# Nanobody substitutions against a Gordonia DUF3263 protein

This site on the DUF3263 domain-containing protein from Gordonia posed a mixed chemical problem: its helices displayed aromatic and aliphatic side chains beside charged ones. Burying nonpolar surface is generally favorable, while stripping water from a charge is costly. All structures and binding outcomes here were computed by a prediction model, not measured.

Target: MDASETRPPGEADAPGAHLSDDDRAIIDLSKRHYRTADAHAEAVRTELGLSVVDYFRELNRLVDDPEALAYSPIVVKRLRRNKLR

Starting nanobody: EVQLVESGGGLVQPGGSLRLSCAASGGTISNFIIGWFRQAPGKEREFVAAIDGSSGSTAYADSVKGRFTISADNSKNTAYLQMNSLKPEDTAVYYCAKVNGFIIDDWGQGTLVTVSS

Structure prediction before any mutation:
Amino acid sequence: MDASETRPPGEADAPGAHLSDDDRAIIDLSKRHYRTADAHAEAVRTELGLSVVDYFRELNRLVDDPEALAYSPIVVKRLRRNKLR
Amino acid sequence: EVQLVESGGGLVQPGGSLRLSCAASGGTISNFIIGWFRQAPGKEREFVAAIDGSSGSTAYADSVKGRFTISADNSKNTAYLQMNSLKPEDTAVYYCAKVNGFIIDDWGQGTLVTVSS
Repeated sequence: MDASETRPPGEADAPGAHLSDDDRAIIDLSKRHYRTADAHAEAVRTELGLSVVDYFRELNRLVDDPEALAYSPIVVKRLRRNKLR
Repeated sequence: EVQLVESGGGLVQPGGSLRLSCAASGGTISNFIIGWFRQAPGKEREFVAAIDGSSGSTAYADSVKGRFTISADNSKNTAYLQMNSLKPEDTAVYYCAKVNGFIIDDWGQGTLVTVSS
């Protein structure tokens, strides 16, 4: 089944509709609670298949992305605060 | 507490090169991620590059890939950002930062890079 259909012009898409599945997975993993930084890094490697620096790069890209903000406002606002402070 | 001191900024013509240094004290860079960020006037800070001090893995913003290289010298406890083929758009204050749990713990004071004719 084709899950993608073009929305009519002039209609707003659902929040975060233009994020890739990988982008959503990155945001979702970032919002989990981790007991240690090492536990977070291991989840990144095993669940996303990313190096920790690639994950960090992607988080920083997503923090400035309006689609990521629409998808998860609380998480993205928290990341923006930590990045800029 | 880790302290970071940036140096190496200056005025350079388009197409030129600079090497920035991020000297760390109060901690060993092989134990954490060092990131470089930059902030142009009137803009928010943006990610430039990061290196994992333990593995040597690196990542770059798309706008600098192929032109900038991040590296670390563990014996000097210093990270470097080699910037080649500089453009006016690269003009900014450059900051290095220590990353802990993917949160910025410590910032340097910044070093100004101006790319202008």

Numbering is sequential along each chain, not by an antibody scheme. Initially, the binder's Phe37, Phe47, Val99, Phe102 and Ile104 gathered around target Phe56, while its Ile33, Asp52 and Ala59 together covered target Val52 and Val53.

## V99I and I104V

The predicted interface after V99I and I104V was plausibly less stable than the starting one. Both original CDR3 residues had rested on target Phe56, and the mutant could not be placed reliably. Adding a carbon at one position and removing one at the other may have disturbed the fit around that ring.

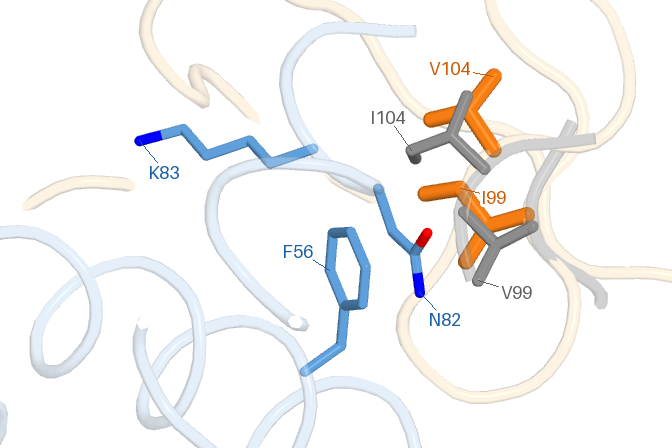
V99I and I104V near target Phe56, Asn82 and Lys83, with old side chains gray, new ones orange and target residues blue. Here and below, any dashes link polar atoms that lie close in one sampled model; the text follows the consensus of the predictions, so the two can differ.

## I33T and F102N

On this prediction, I33T with F102N would make binding far weaker. CDR1 Ile33 had covered target Val52 and Val53, and CDR3 Phe102 had lain against target His40, Ala41, Val52, Tyr55 and Phe56. No dependable pose emerged, perhaps because the smaller, polar replacements offered too little hydrophobic surface.

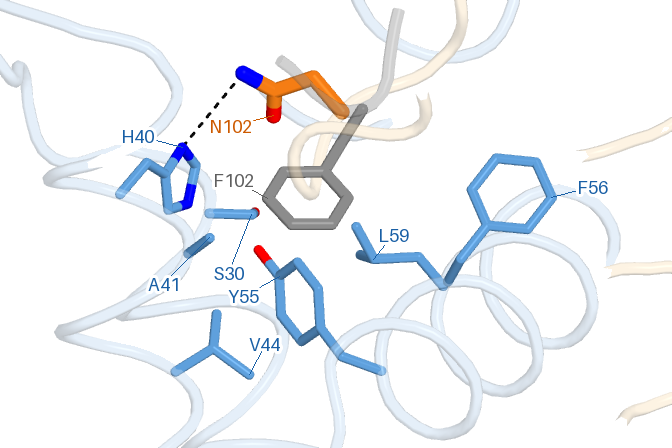
F102N among target residues including His40, Ala41, Tyr55 and Phe56.

## S57R and F102Y

The S57R and F102Y mutant showed far poorer predicted binding. CDR2 Ser57 had only grazed target Val53. Arginine added bulk and positive charge there, while tyrosine added a hydroxyl, costly to bury without a partner, to the ring at binder position 102. With the pose uncertain, either could have been responsible.

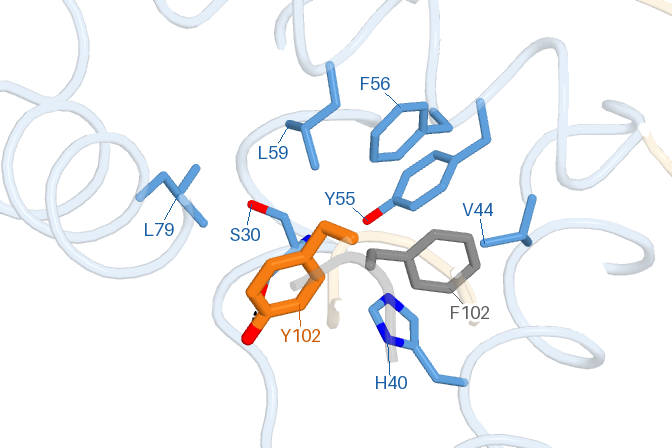
F102Y with target His40, Tyr55, Phe56 and Leu59.

## S57D and G101P

For S57D with G101P, the model predicted improved binding to the target. Binder Asp57 packed against target Ser51, replacing serine's faint contact with target Val53. In CDR3, Gly101 had skimmed target Ala37 and His40, whereas Pro101 sat on target Val52. Proline supplies nonpolar surface and may have stiffened the loop, though neither substitution was tested alone. Despite losing the packing of binder Trp107 on target Arg85, this mutant became the running best.

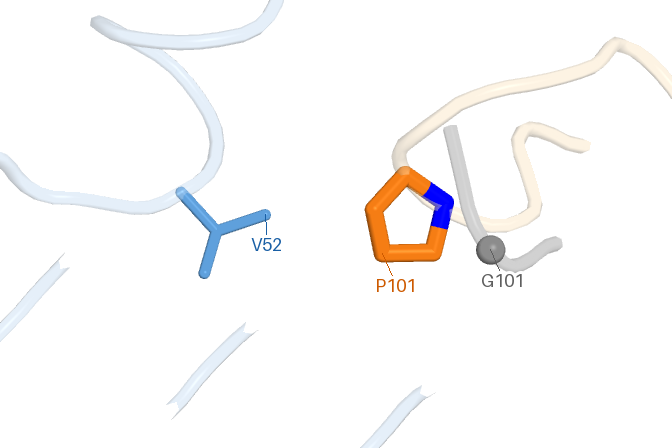
G101P beside target Val52, with the old binder laid onto the new pose.

## D52W and A59V

Against the running best, the D52W and A59V mutant was predicted to bind far more weakly. In CDR2, Asp52 now only brushed target Val53, while Ala59 lay against target Val53 and Arg57. Both replacements were larger and may have crowded this helix, but no reliable pose was available to confirm it.

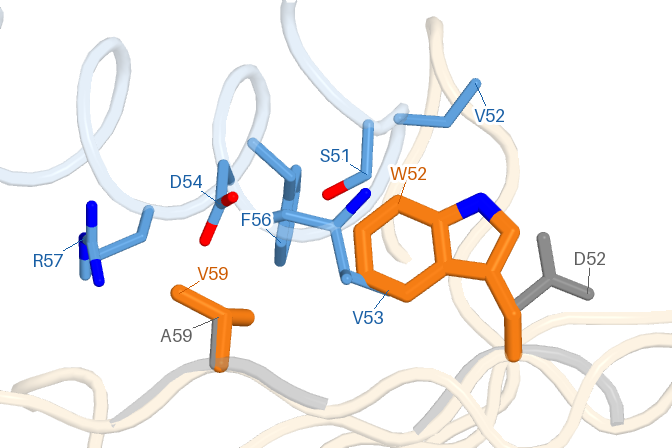
D52W and A59V laid onto the earlier pose, near target Val52, Val53, Asp54 and Arg57.

## D52G and F102Y

Computed affinity following D52G and F102Y turned out far lower. Glycine removed the binder's light side-chain contact with target Val53, and tyrosine altered a ring that now leaned on target His40 and Tyr55. The complex was unresolved. A second setback involving F102Y cast suspicion on the hydroxyl, although a more flexible CDR2 could also have contributed.

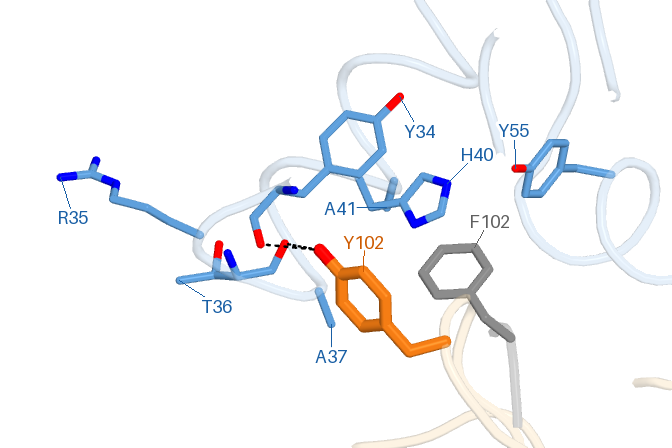
F102Y near target Tyr34, Ala37, His40 and Tyr55.

## V99A and N100S

The modelled interface after V99A and N100S was plausibly about as stable as before. In CDR3, Ala99 still reached target Phe56, while Ser100 lost asparagine's marginal contact with target Ala37. Binder Ala50 shifted from target Val53 to Phe56, and binder Ile33 and Phe37 gained contacts with target Phe56 and Asn60, respectively. This repacking may have offset the smaller side chains. Neither substitution was carried forward.

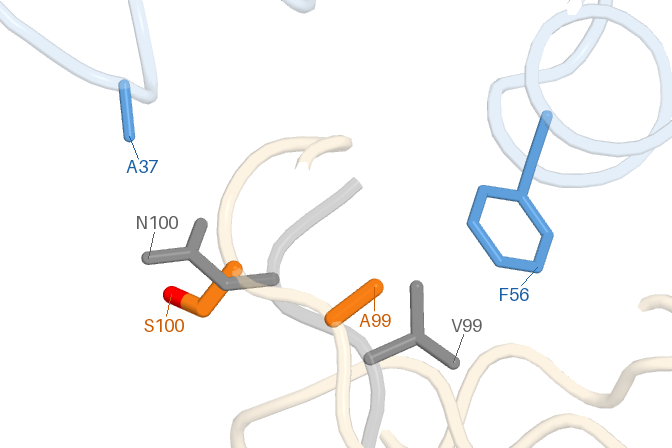
V99A and N100S with target Ala37 and Phe56.

## A50M and F102Q

By the model's estimate, A50M with F102Q would make binding much weaker. CDR2 Ala50 had touched target Val53, where methionine may have been too long. Glutamine replaced the aromatic face against target His40 and Tyr55 with a flexible, polar chain. No convincing placement was found.

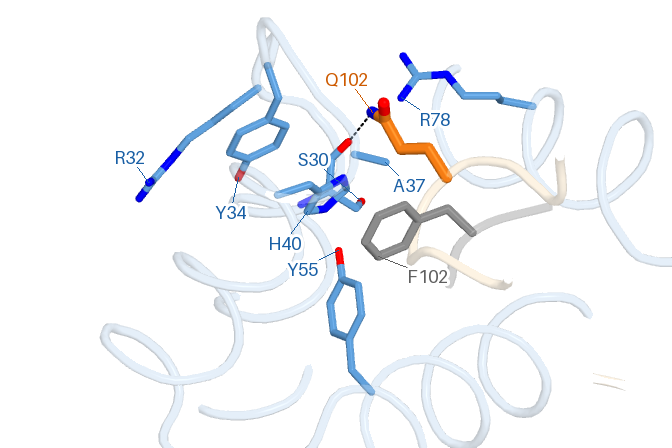
F102Q with target Tyr34, Ala37, His40 and Tyr55.

## A50V and D57F

The A50V and D57F mutant showed much poorer computed binding. Binder Ala50 and Asp57 had met target Val53 and Ser51, respectively, and the new contacts could not be established. A branched side chain and a large ring may have demanded more room than CDR2 had.

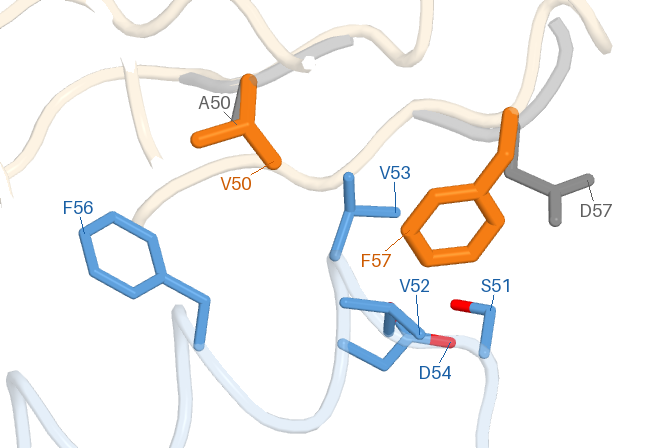
A50V and D57F laid onto the earlier pose, near target Ser51, Val53 and Phe56.

## D52I and A59V

Model output for D52I with A59V indicated severely impaired binding. Both original CDR2 residues had bordered target Val53, yet making them more hydrophobic yielded no trustworthy pose. Valine may have overfilled the space beside target Arg57, or binder Asp52 may have mattered more than its slight contact suggested.

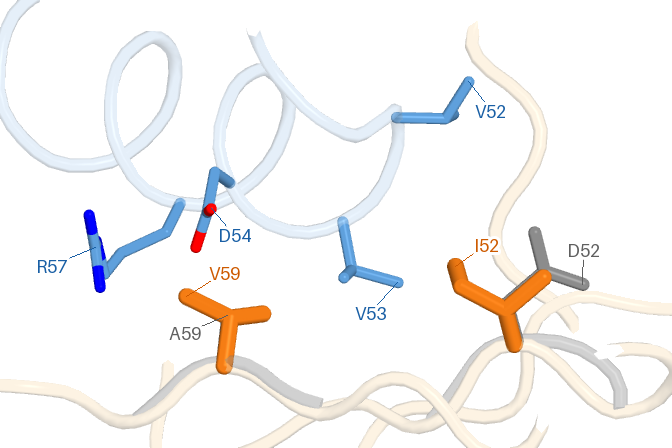
D52I and A59V laid onto the earlier pose, beside target Val53, Asp54 and Arg57.

## F32Y and D57S

Compared with the running best, the F32Y and D57S mutant was expected to bind more weakly. CDR1 position 32 made no lasting target contact with either ring. Restoring binder Ser57 exchanged packing on target Ser51 for a graze of target Val53. Binder Phe102 also left target Tyr55, while binder Ile104 gained target Phe56. This suggested that Asp57 was useful, without excluding an indirect effect of F32Y.

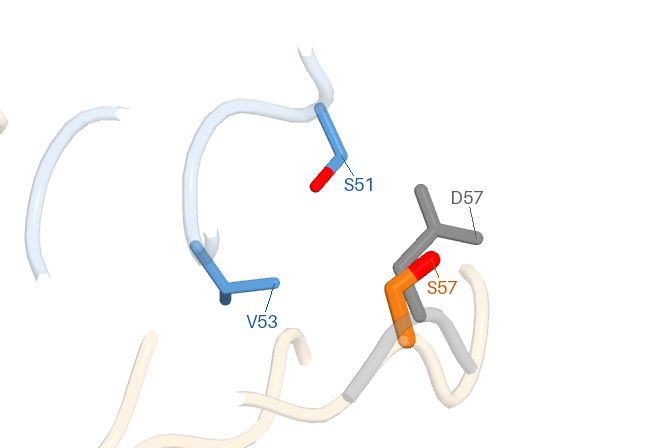
D57S with target Ser51 and Val53.

## D52N and A59G

Predicted affinity following D52N and A59G came out much lower. Asparagine kept roughly the shape of binder Asp52 without its charge, and glycine removed the methyl that had met target Val53 and Arg57. The pose was uncertain. Crowding could hardly explain this result, which pointed to the lost charge, the lost methyl or both.

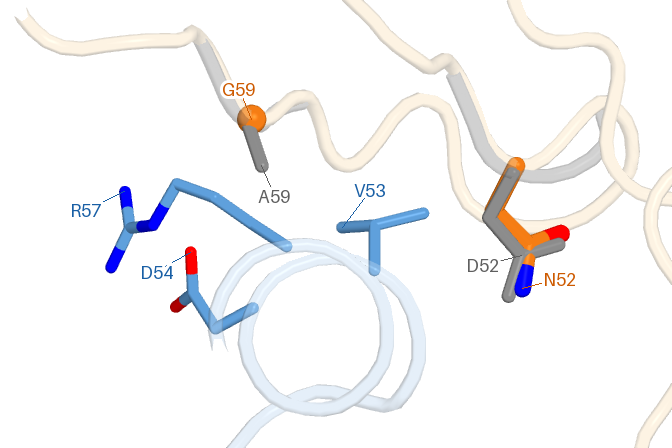
D52N and A59G laid onto the earlier pose, with target Val53, Asp54 and Arg57.

## I33F and A59L

The computed interface after I33F and A59L was plausibly far less stable. Binder Ile33 and Ala59 had both pressed on target Val53, and their larger replacements gave no settled pose. The extra bulk may have held the nanobody away from the helix.

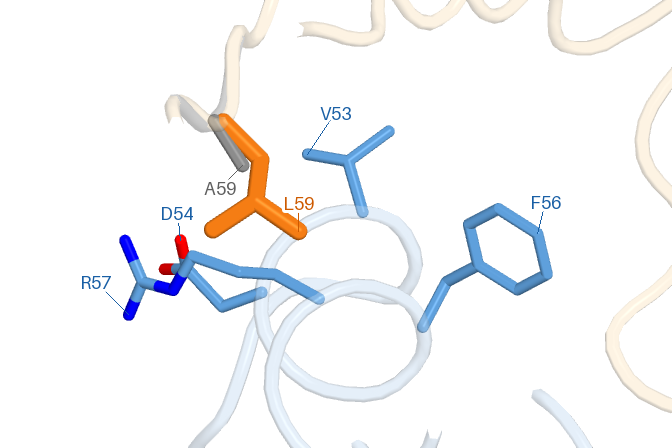
A59L laid onto the earlier pose, near target Val53, Phe56 and Arg57.

## I103G and I104V

On this prediction, I103G with I104V would make binding far stronger. In CDR3, Ile103 had lacked a steady contact and Ile104 had only skimmed target Lys83 and Leu84. Now Gly103 lightly touched target Phe56, Lys83 and Leu84, while Val104 packed against target Lys83 and formed a backbone-to-backbone hydrogen bond with it. Binder Asn100 settled on target Ala37 and binder Pro101 on target His40 and Ala41, though binder Phe102 lost target Tyr55.

Glycine's backbone freedom may have let the loop reseat. However, I104V had earlier fared worse alongside V99I, and neither substitution could be credited alone. Both were carried into the running best.

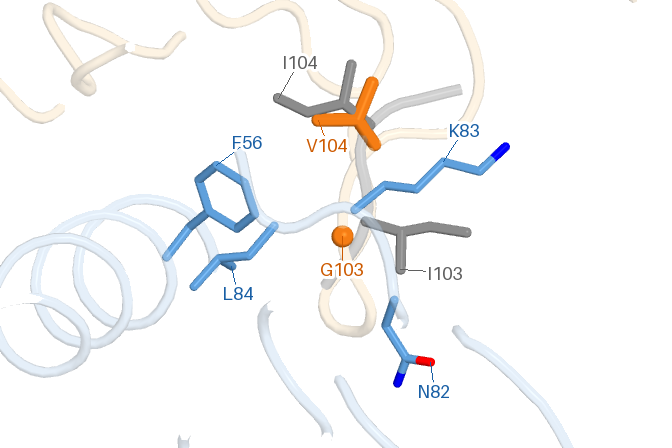
I103G and I104V with target Phe56, Asn82, Lys83 and Leu84.

## V99E and F102Y

The V99E and F102Y mutant showed far poorer modelled binding. Binder Val99 had rested on target Phe56, an unpromising neighbor for a carboxylate, and binder Phe102 now lay along target Tyr34, Thr36, Ala37 and His40. Without a credible pose, burial of the charge or the hydroxyl remained only a possible cause.

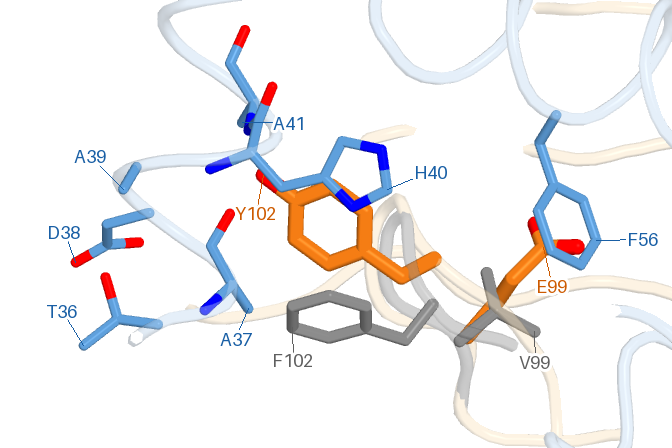
V99E and F102Y laid onto the earlier pose, near target Thr36, Ala37, His40 and Phe56.

## A50K and A59V

For A50K with A59V, the model predicted greatly impaired binding. Both binder alanines had fitted against target Val53, and the mutant's position was unresolved. Lysine brought length and charge to a nonpolar contact, and valine may have added crowding.

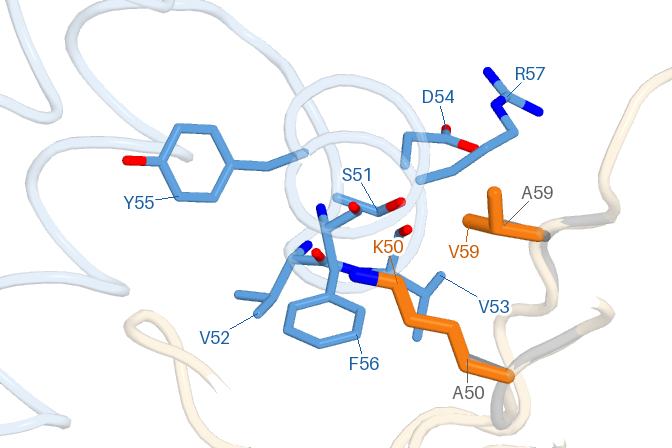
A50K and A59V laid onto the earlier pose, near target Val53, Phe56 and Arg57.

## The final design and what the target wants

The overall best carried S57D, G101P, I103G and I104V. It had a confidently modelled interface and was predicted to bind far better than the start.

Final nanobody: EVQLVESGGGLVQPGGSLRLSCAASGGTISNFIIGWFRQAPGKEREFVAAIDGSSGDTAYADSVKGRFTISADNSKNTAYLQMNSLKPEDTAVYYCAKVNPFGVDDWGQGTLVTVSS

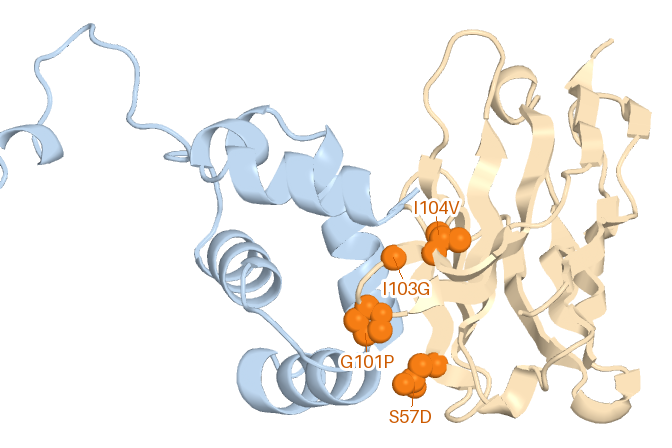
The final complex, with the target pale blue, the binder pale orange and side chains that differ from the start as orange spheres.

The predictions favored a closely fitted hydrophobic center: binder framework residues Phe37 and Phe47 with Val99 around target Phe56, binder Ile33 over target Val52 and Val53, and the small Ala50 and Ala59 of CDR2 against target Val53. Binder position 99 also tolerated alanine, alongside N100S in an earlier design.

Around that center, they favored binder Asp57 at target Ser51, binder Pro101 and Phe102 around target His40, and a compact Gly103–Val104 segment pairing the CDR3 backbone with target Lys83.

They disfavored every mutant that enlarged binder Ala50 or replaced binder Ile33, Asp52, Ala59 or Phe102, the last even with tyrosine. Because substitutions came in pairs, these individual preferences remained inferences. On that evidence, the changes to avoid were extra bulk against target Val53 and added polarity at the binder's hydrophobic contacts.